User: The target is an acetyltransferase (GNAT) family protein from Dokdonia pacifica.

Target sequence: MSEIVSIKENTSSYDMIYQHLKNVEGLYVPPLSTYVNLEDYSHKLSNKADTIEILFDNNLVGLAAYYNNDQYLYLSNISIEKEYLKRGYGTILINRLIEKSLLYKKKILLEVNKGNTKAIKFYKKHGFMVHKTIDDSYEMCLQ

Starting nanobody sequence: EVQLVESGGGLVQAGGSLRLSCVASGIDVDLEYMAWYRQPPGNERDWVATIRFTLRGYADSVKGRFTVSRDNAKNTLYLQMNSLEPEDTATYYCWDLIDDIWGQGTLVTVSS

Backbone model:
């Protein structure tokens, strides 16, 4: 039984991020590739975002990608590979981001599709509240 | 360096139309969370419309009259404004949420 799970930041390459997103895109509502080019998105995340990473045997199995600007943190992506769901890894990722929010004294913003009720419940469980209602989405915020 | 440059504002009669443009550099509008805001004279900036990937949202006051879109080849964000009302008079700004960068604004004046 392997116990080589590590939590790292900003160590994942484009290839690791792309492969992870490709593996998880079908878990999104709607599926991620139906509204984004995965290659272009993975390039942007690897080049411009900060990442919190769950690695299993050096493979990226959980990812939170966010942007840190002068006013707030923006959570662009949080995802866990299917085989690693229900192990508390999503909570580890979001709690690490919340720690950064407290450290930097910045709120966290995100956008979530109204149809993604599972993600909305997850964010609300972790203290996020709907900040703005948009026709197809909520903007959620943690102060 | 990220830059956003709005254009297309002007004077228009009520019921008329305008199309605003926001030309971006240093980012790819296709991948950004971008928005239009407007600032009426003597007031704060109000959210107008948002676009990210294929997702779009509108303020209730403009829904059905305004349309946000983009042209990825020109790296340009658009706001098509139809059935304009005097209450739409404002300086219109485009905004890049990820970098928290604003354009300089373009003035729209709707006369009765």
């Amino acid at each position: 039984m392997s116990e080589i799970v590590s939590i790292k930041e900003n160590t994942s390459s484009y290839d690791m991020i792309y492969q992870h997103l490709k593996n998880v895109e079908g878990l999104y509502v709607p599926p991620l590739s139906t509204y984004v080019n995965l290659e272009d998105y993975s390039h942007k995340l690897s080049n411009k975002a900060d990442t919190i990473e769950i690695l299993f045997d050096n493979n990226l199995v959980g990812l939170a990608a966010y942007y840190n600007n002068d006013q707030y943190l923006y959570l662009s992506n949080i995802s866990i590979e299917k085989e690693y769901l229900k192990r508390g890894y999503g909570t580890i990722l979001i709690n690490r981001l919340i720690e950064k929010s407290l450290l930097y004294k910045k709120k966290i913003l995100l956008e979530v599709n109204k149809g993604n009720t599972k993600a909305i419940k997850f964010y609300k469980k972790h203290g996020f509240m709907v900040h703005k209602t948009i026709d197809d989405s909520y903007e959620m915020c943690l102060q | 360096e990220v830059q956003l440059v709005e254009s297309g504002g002007g004077l228009v009669q009520a019921g008329g139309s305008l199309r605003l443009s926001c030309v971006a550099s240093g980012i790819d509008v296709d991948l950004e969370y971008m928005a239009w805001y407007r600032q009426p004279p003597g007031n704060e900036r109000d959210w107008v419309a948002t676009i990210r990937f294929t997702l779009r949202g509108y303020a209730d006051s403009v829904k059905g009259r305004f349309t946000v879109s983009r042209d990825n080849a020109k790296n340009t964000l658009y706001l098509q404004m139809n059935s304009l009302e005097p209450e739409d008079t404002a300086t219109y700004y485009c905004w890049d949420l990820i970098d928290d960068i604003w354009g300089q604004g373009t003035l729209v004046t709707v006369s009765s």

Advisor: Every structure and every effect on binding here is computed rather than measured, resting on a prediction model's assessment of the interface.

User: What does changing the binder's phenylalanine 53 to valine do?

Advisor: Computed binding goes down. Phe53, in CDR2, rests against the target's helical residues Tyr35, Val36 and Tyr41. Valine is probably too short to cover that largely aromatic patch, though the variant has no reliable pose to confirm this. The starting design remains the parent sequence.

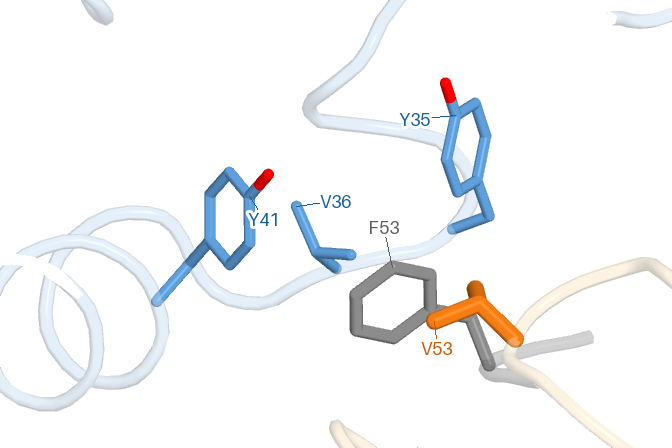
Phenylalanine 53 to valine beside target Tyr35, Val36 and Tyr41, with the old side chain gray, the new one orange and target residues blue. Each close-up shows one of several predicted models, with close polar atoms joined by dashes; the description keeps to bonds found in a majority of the models.

User: What about glutamate 32 to tyrosine together with aspartate 100 to isoleucine?

Advisor: The pair lowers computed binding and is dropped. In the parent sequence, Glu32 of CDR1 forms a salt bridge with target Lys44, and Asp100 of CDR3 lies against target Asn69. Losing the charge pair may matter, but the variant cannot be placed with confidence, and neither substitution can be blamed alone.

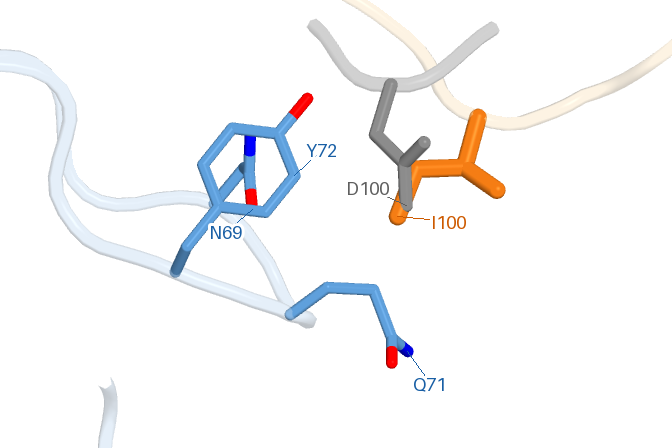
Aspartate 100 to isoleucine, laid onto the parent sequence's pose, near target Asn69, Gln71 and Tyr72.

User: And phenylalanine 53 to glycine?

Advisor: Computed binding falls, so Phe53 stays. The variant's pose is uncertain, but glycine has no side chain to offer target Tyr35, Val36 and Tyr41. Together with the valine result, this suggests that the patch needs a large hydrophobic partner.

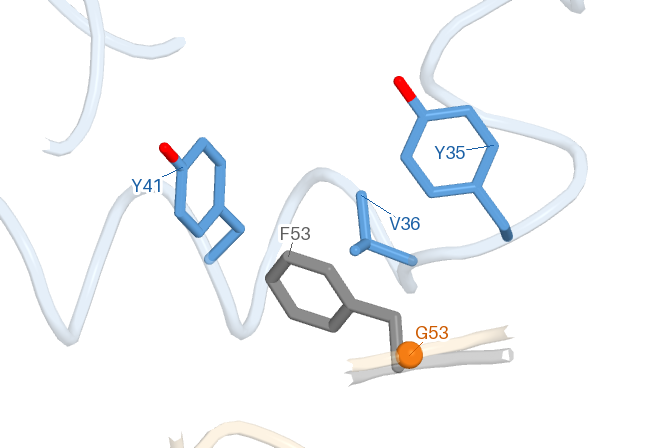
Phenylalanine 53 to glycine, with target Tyr35, Val36 and Tyr41.

User: How does tryptophan 95 to phenylalanine fare?

Advisor: Computed binding is about the same. Trp95, in CDR3, leans on target Tyr72, which the smaller ring only grazes. Close packing here therefore seems to contribute little. The parent sequence keeps tryptophan.

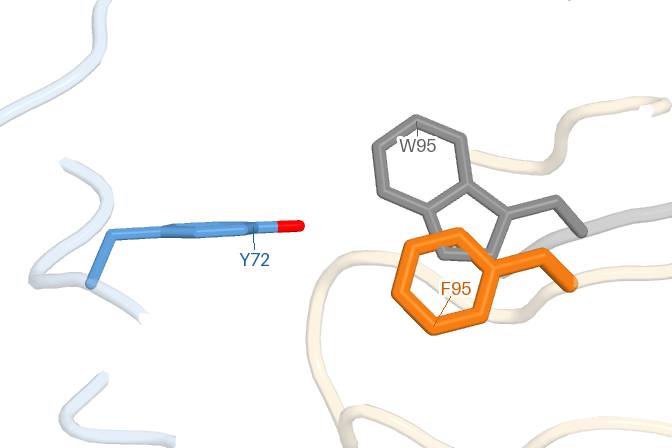
Tryptophan 95 to phenylalanine, next to target Tyr72.

User: What happens with leucine 55 to valine plus glycine 57 to leucine?

Advisor: There is little change in computed binding, and neither CDR2 substitution is kept. Leu55 only brushes target Glu111 and Ser137, as Gly57 does target Ile134. In the variant, Val55 settles against Ser137, and Leu57 against Ile134 and target Glu139. Binder Leu97 loses its packing with target Tyr72, which may offset those gains.

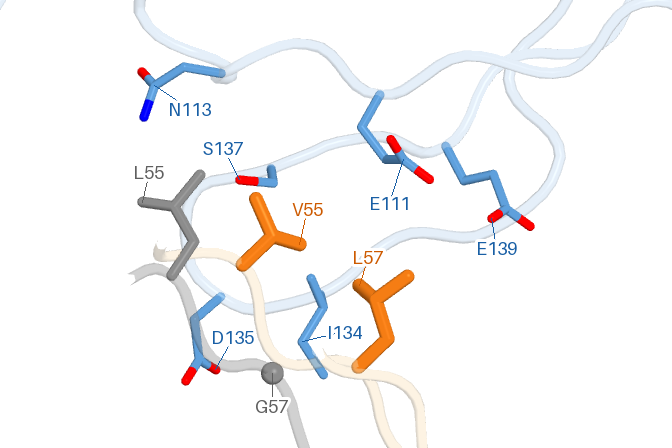
Leucine 55 to valine and glycine 57 to leucine, among target Glu111, Ile134, Ser137 and Glu139.

User: What about aspartate 30 to glutamine?

Advisor: Computed binding goes up sharply, and this variant becomes the parent sequence. Neither residue at this CDR1 position holds a steady contact, and the only gain is elsewhere, where binder Thr50 meets target Ile134. The contacts do not explain so large an effect. One possibility is that removing a negative charge eases repulsion from nearby target Asp40.

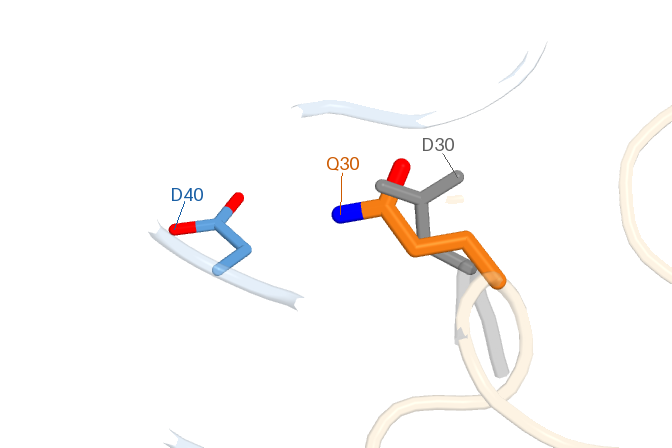
Aspartate 30 to glutamine, with target Asp40.

User: And leucine 31 to proline, next door?

Advisor: Computed binding rises, so Pro31 joins Gln30 in the parent sequence. Leu31 lies against target Asp40 and Lys44, with a backbone hydrogen bond to the lysine, whereas proline makes no lasting contact. Binder Glu32 trades its salt bridge with Lys44 for packing against target Tyr74 and a hydrogen bond to target Ser76. Binder Arg52 moves its packing from Tyr74 to target Glu111, which binder Tyr33 leaves. Proline restricts the backbone and may favor a loop shape that turns Glu32 toward the target's strands.

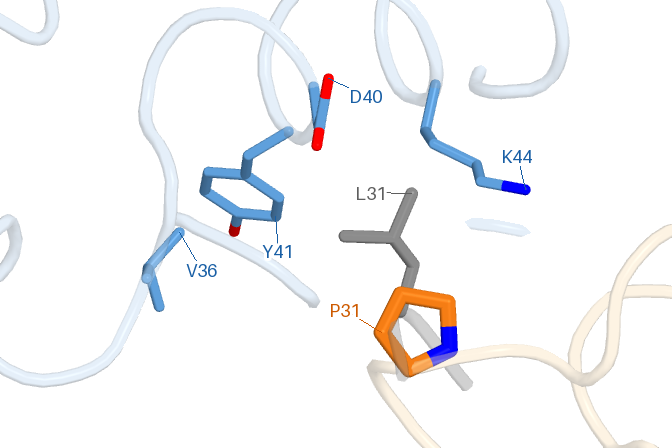
Leucine 31 to proline, near target Val36, Asp40, Tyr41 and Lys44.

User: What does proline 31 to isoleucine do?

Advisor: It sends computed binding down steeply, so proline stays. Ile31 regains the packing against target Asp40 and Lys44, but the pose shifts. Binder Glu32 returns to Lys44, abandoning target Tyr74 and Ser76, and binder Thr50 loses target Ile134. Loop shape appears to matter more here than direct contact.

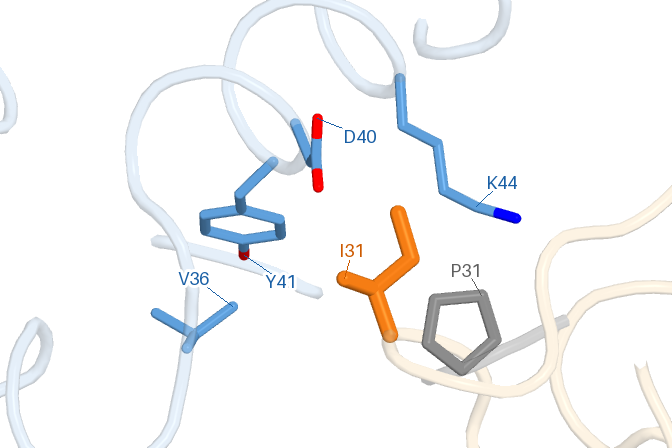
Proline 31 to isoleucine, near target Val36, Asp40, Tyr41 and Lys44.

User: How about aspartate 100 to glutamate?

Advisor: Computed binding goes down, and Asp100 is retained. Both side chains hydrogen bond to the backbone of target Asp70, close to its negative charge. Aspartate packs against target Asn69 and Asp70, glutamate only against Asn69. Binder Arg52 gains a hydrogen bond to target Ser76's backbone, while binder Glu32 loses its packing with target Tyr74. The longer acid may fit this target loop less snugly without relieving the repulsion.

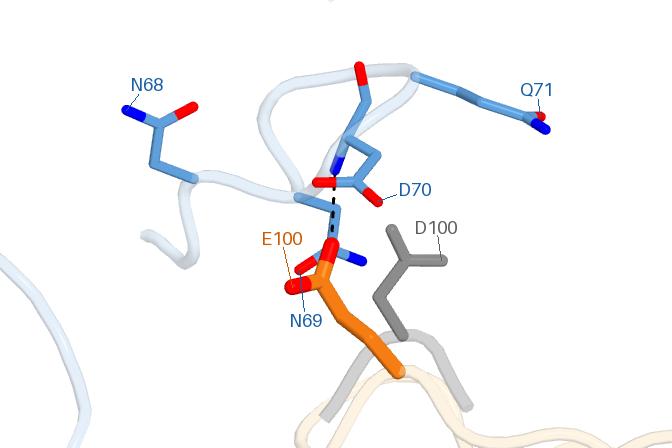
Aspartate 100 to glutamate, beside target Asn68, Asn69, Asp70 and Gln71.

User: What comes of leucine 55 to glutamine with glycine 57 to aspartate?

Advisor: Computed binding drops a long way, and both are discarded. Position 55 exchanges contact with target Asp135 for packing and a hydrogen bond at target Ser137. Where glycine hardly reaches the target, Asp57 forms a salt bridge with target Lys132 and touches target Ile134. Binder Leu97 and Ile98 also gain contacts. However, the binder's Trp47, Thr50 and Glu32 lose their packing against target Lys132, Ile134 and Tyr74, respectively. The new polar contacts may displace more useful ones, though either substitution could be responsible.

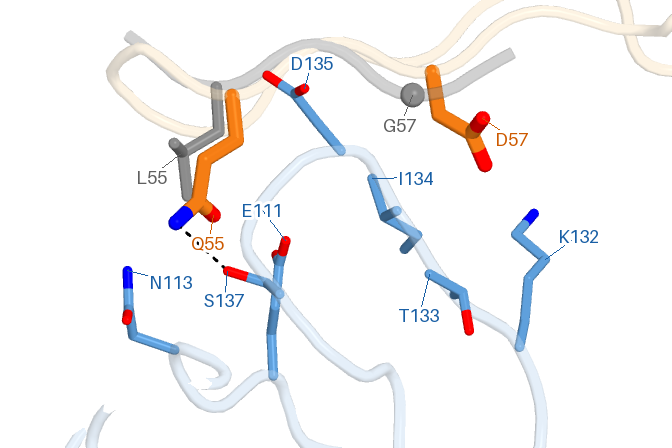
Leucine 55 to glutamine and glycine 57 to aspartate, with target Lys132, Ile134, Asp135 and Ser137.

User: And valine 29 to glycine with leucine 55 to arginine?

Advisor: Computed binding goes up, and both enter the parent sequence. Arg55 keeps leucine's contact with target Asp135 and also reaches the target's Tyr35, forms a salt bridge with its Glu111 and hydrogen bonds to its Ser137. A long, positive side chain plausibly suits this acidic patch. In CDR1, Val29 has no stable contact and Gly29 merely skims target Asp40, but new hydrogen bonds link the backbone of binder Asp28 to target Lys44, and that of binder Gln30 to Asp40 and Lys44. Either substitution, or both, could account for the gain.

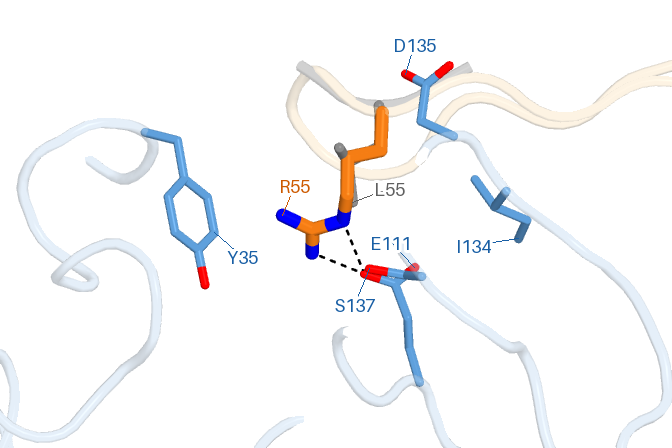
Leucine 55 to arginine, among target Tyr35, Glu111, Asp135 and Ser137.

User: What about leucine 97 to phenylalanine?

Advisor: There is a large fall in computed binding, so Leu97 stays. This CDR3 leucine sits against target Tyr74, and its backbone hydrogen bonds to target Asn69. Phenylalanine keeps both contacts and adds packing with target Asn69, Tyr72 and Leu109. Yet binder Glu32 loses a hydrogen bond to Tyr74, and binder Thr50 comes away from target Ile134. The bulkier ring may disturb how the rest of the binder seats.

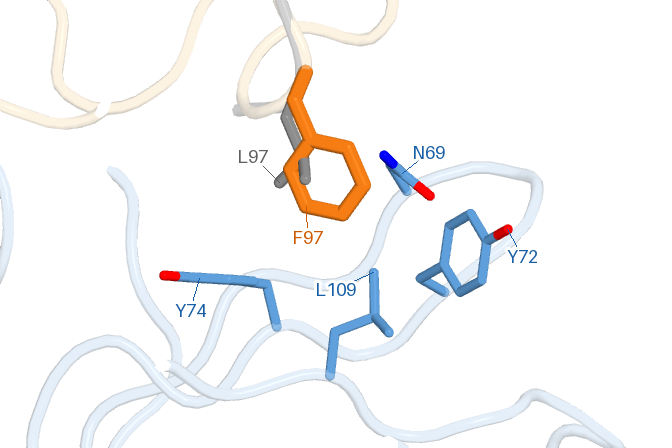
Leucine 97 to phenylalanine, with target Asn69, Tyr72, Tyr74 and Leu109.

User: How do glutamine 30 to aspartate and arginine 55 to leucine fare together?

Advisor: Computed binding goes down, leaving the parent sequence as it is. Asp30 preserves the backbone hydrogen bonds to target Asp40 and Lys44 but puts a negative charge beside Asp40. Leu55 touches target Asp135 while giving up target Tyr35, Glu111 and Ser137. Charge repulsion and the lost salt bridge are both plausible causes, and this variant cannot separate them.

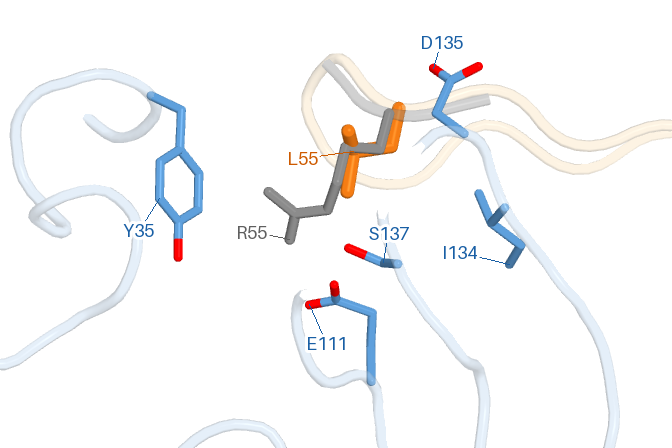
Arginine 55 to leucine, among target Tyr35, Glu111, Asp135 and Ser137.

User: What does arginine 56 to lysine do?

Advisor: Computed binding holds roughly level, and Arg56 remains. Either residue at this CDR2 position hydrogen bonds to target Asp135 through its own backbone, which probably explains why another positive side chain serves about as well.

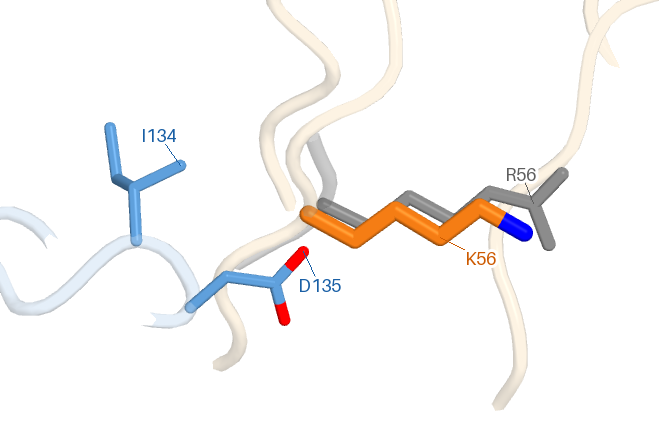
Arginine 56 to lysine, beside target Ile134 and Asp135.

User: And arginine 55 to tyrosine?

Advisor: That brings computed binding down, so arginine is kept. Tyrosine still lies against target Tyr35 and Asp135, but lacks the salt bridge to target Glu111 and the hydrogen bond to target Ser137. Hydrogen bonds from binder Gln30's backbone to target Asp40 and from binder Arg52 to target Ser76's backbone also disappear. This single substitution suggests that arginine's charge and hydrogen bonding matter beyond its bulk.

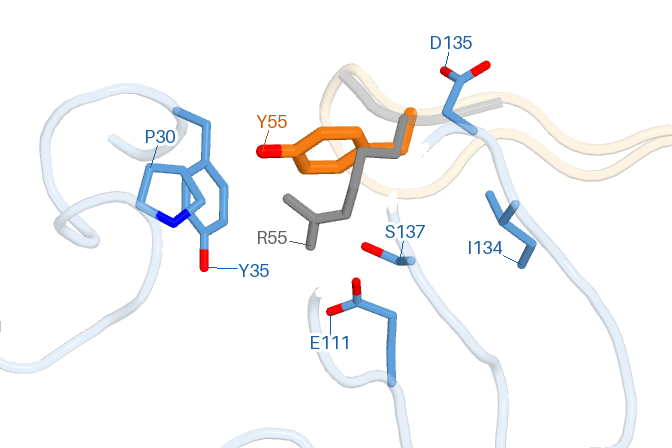
Arginine 55 to tyrosine, with target Tyr35, Glu111, Asp135 and Ser137.

User: Which design is best overall?

Advisor: The parent sequence with Gly29, Gln30, Pro31 and Arg55 leads, with a confidently predicted interface and computed binding far above the start.

Its sequence is: EVQLVESGGGLVQAGGSLRLSCVASGIDGQPEYMAWYRQPPGNERDWVATIRFTRRGYADSVKGRFTVSRDNAKNTLYLQMNSLEPEDTATYYCWDLIDDIWGQGTLVTVSS

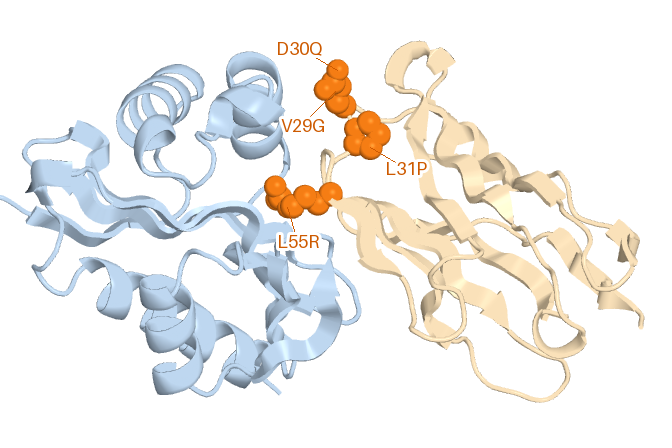
The whole final complex, with the target pale blue, the binder pale orange and the side chains that differ from the start as orange spheres.

User: What does this target want from a binder?

Advisor: In CDR2, the predictions favor a large aromatic residue at 53 against target Tyr35, Val36 and Tyr41, and arginine at 55, joining binder Arg52 at target Glu111. In CDR1, they favor neutral glutamine at 30 and proline at 31, with Glu32 hydrogen bonding to target Tyr74 and Ser76. Glycine at 29 accompanies these, but is never tested alone. In CDR3, they prefer leucine at 97 against Tyr74 and the short aspartate at 100 beside target Asn69 and Asp70. Positions 56 and 95 tolerate conservative substitutions.

The predictions disfavor small residues at 53, an acid at 30, leucine or isoleucine at 31, phenylalanine at 97 and glutamate at 100. They also argue against adding local contacts at the expense of the wider fit: each of the steepest falls in computed binding gains contacts while losing those of binder Glu32 with target Tyr74 and binder Thr50 with target Ile134.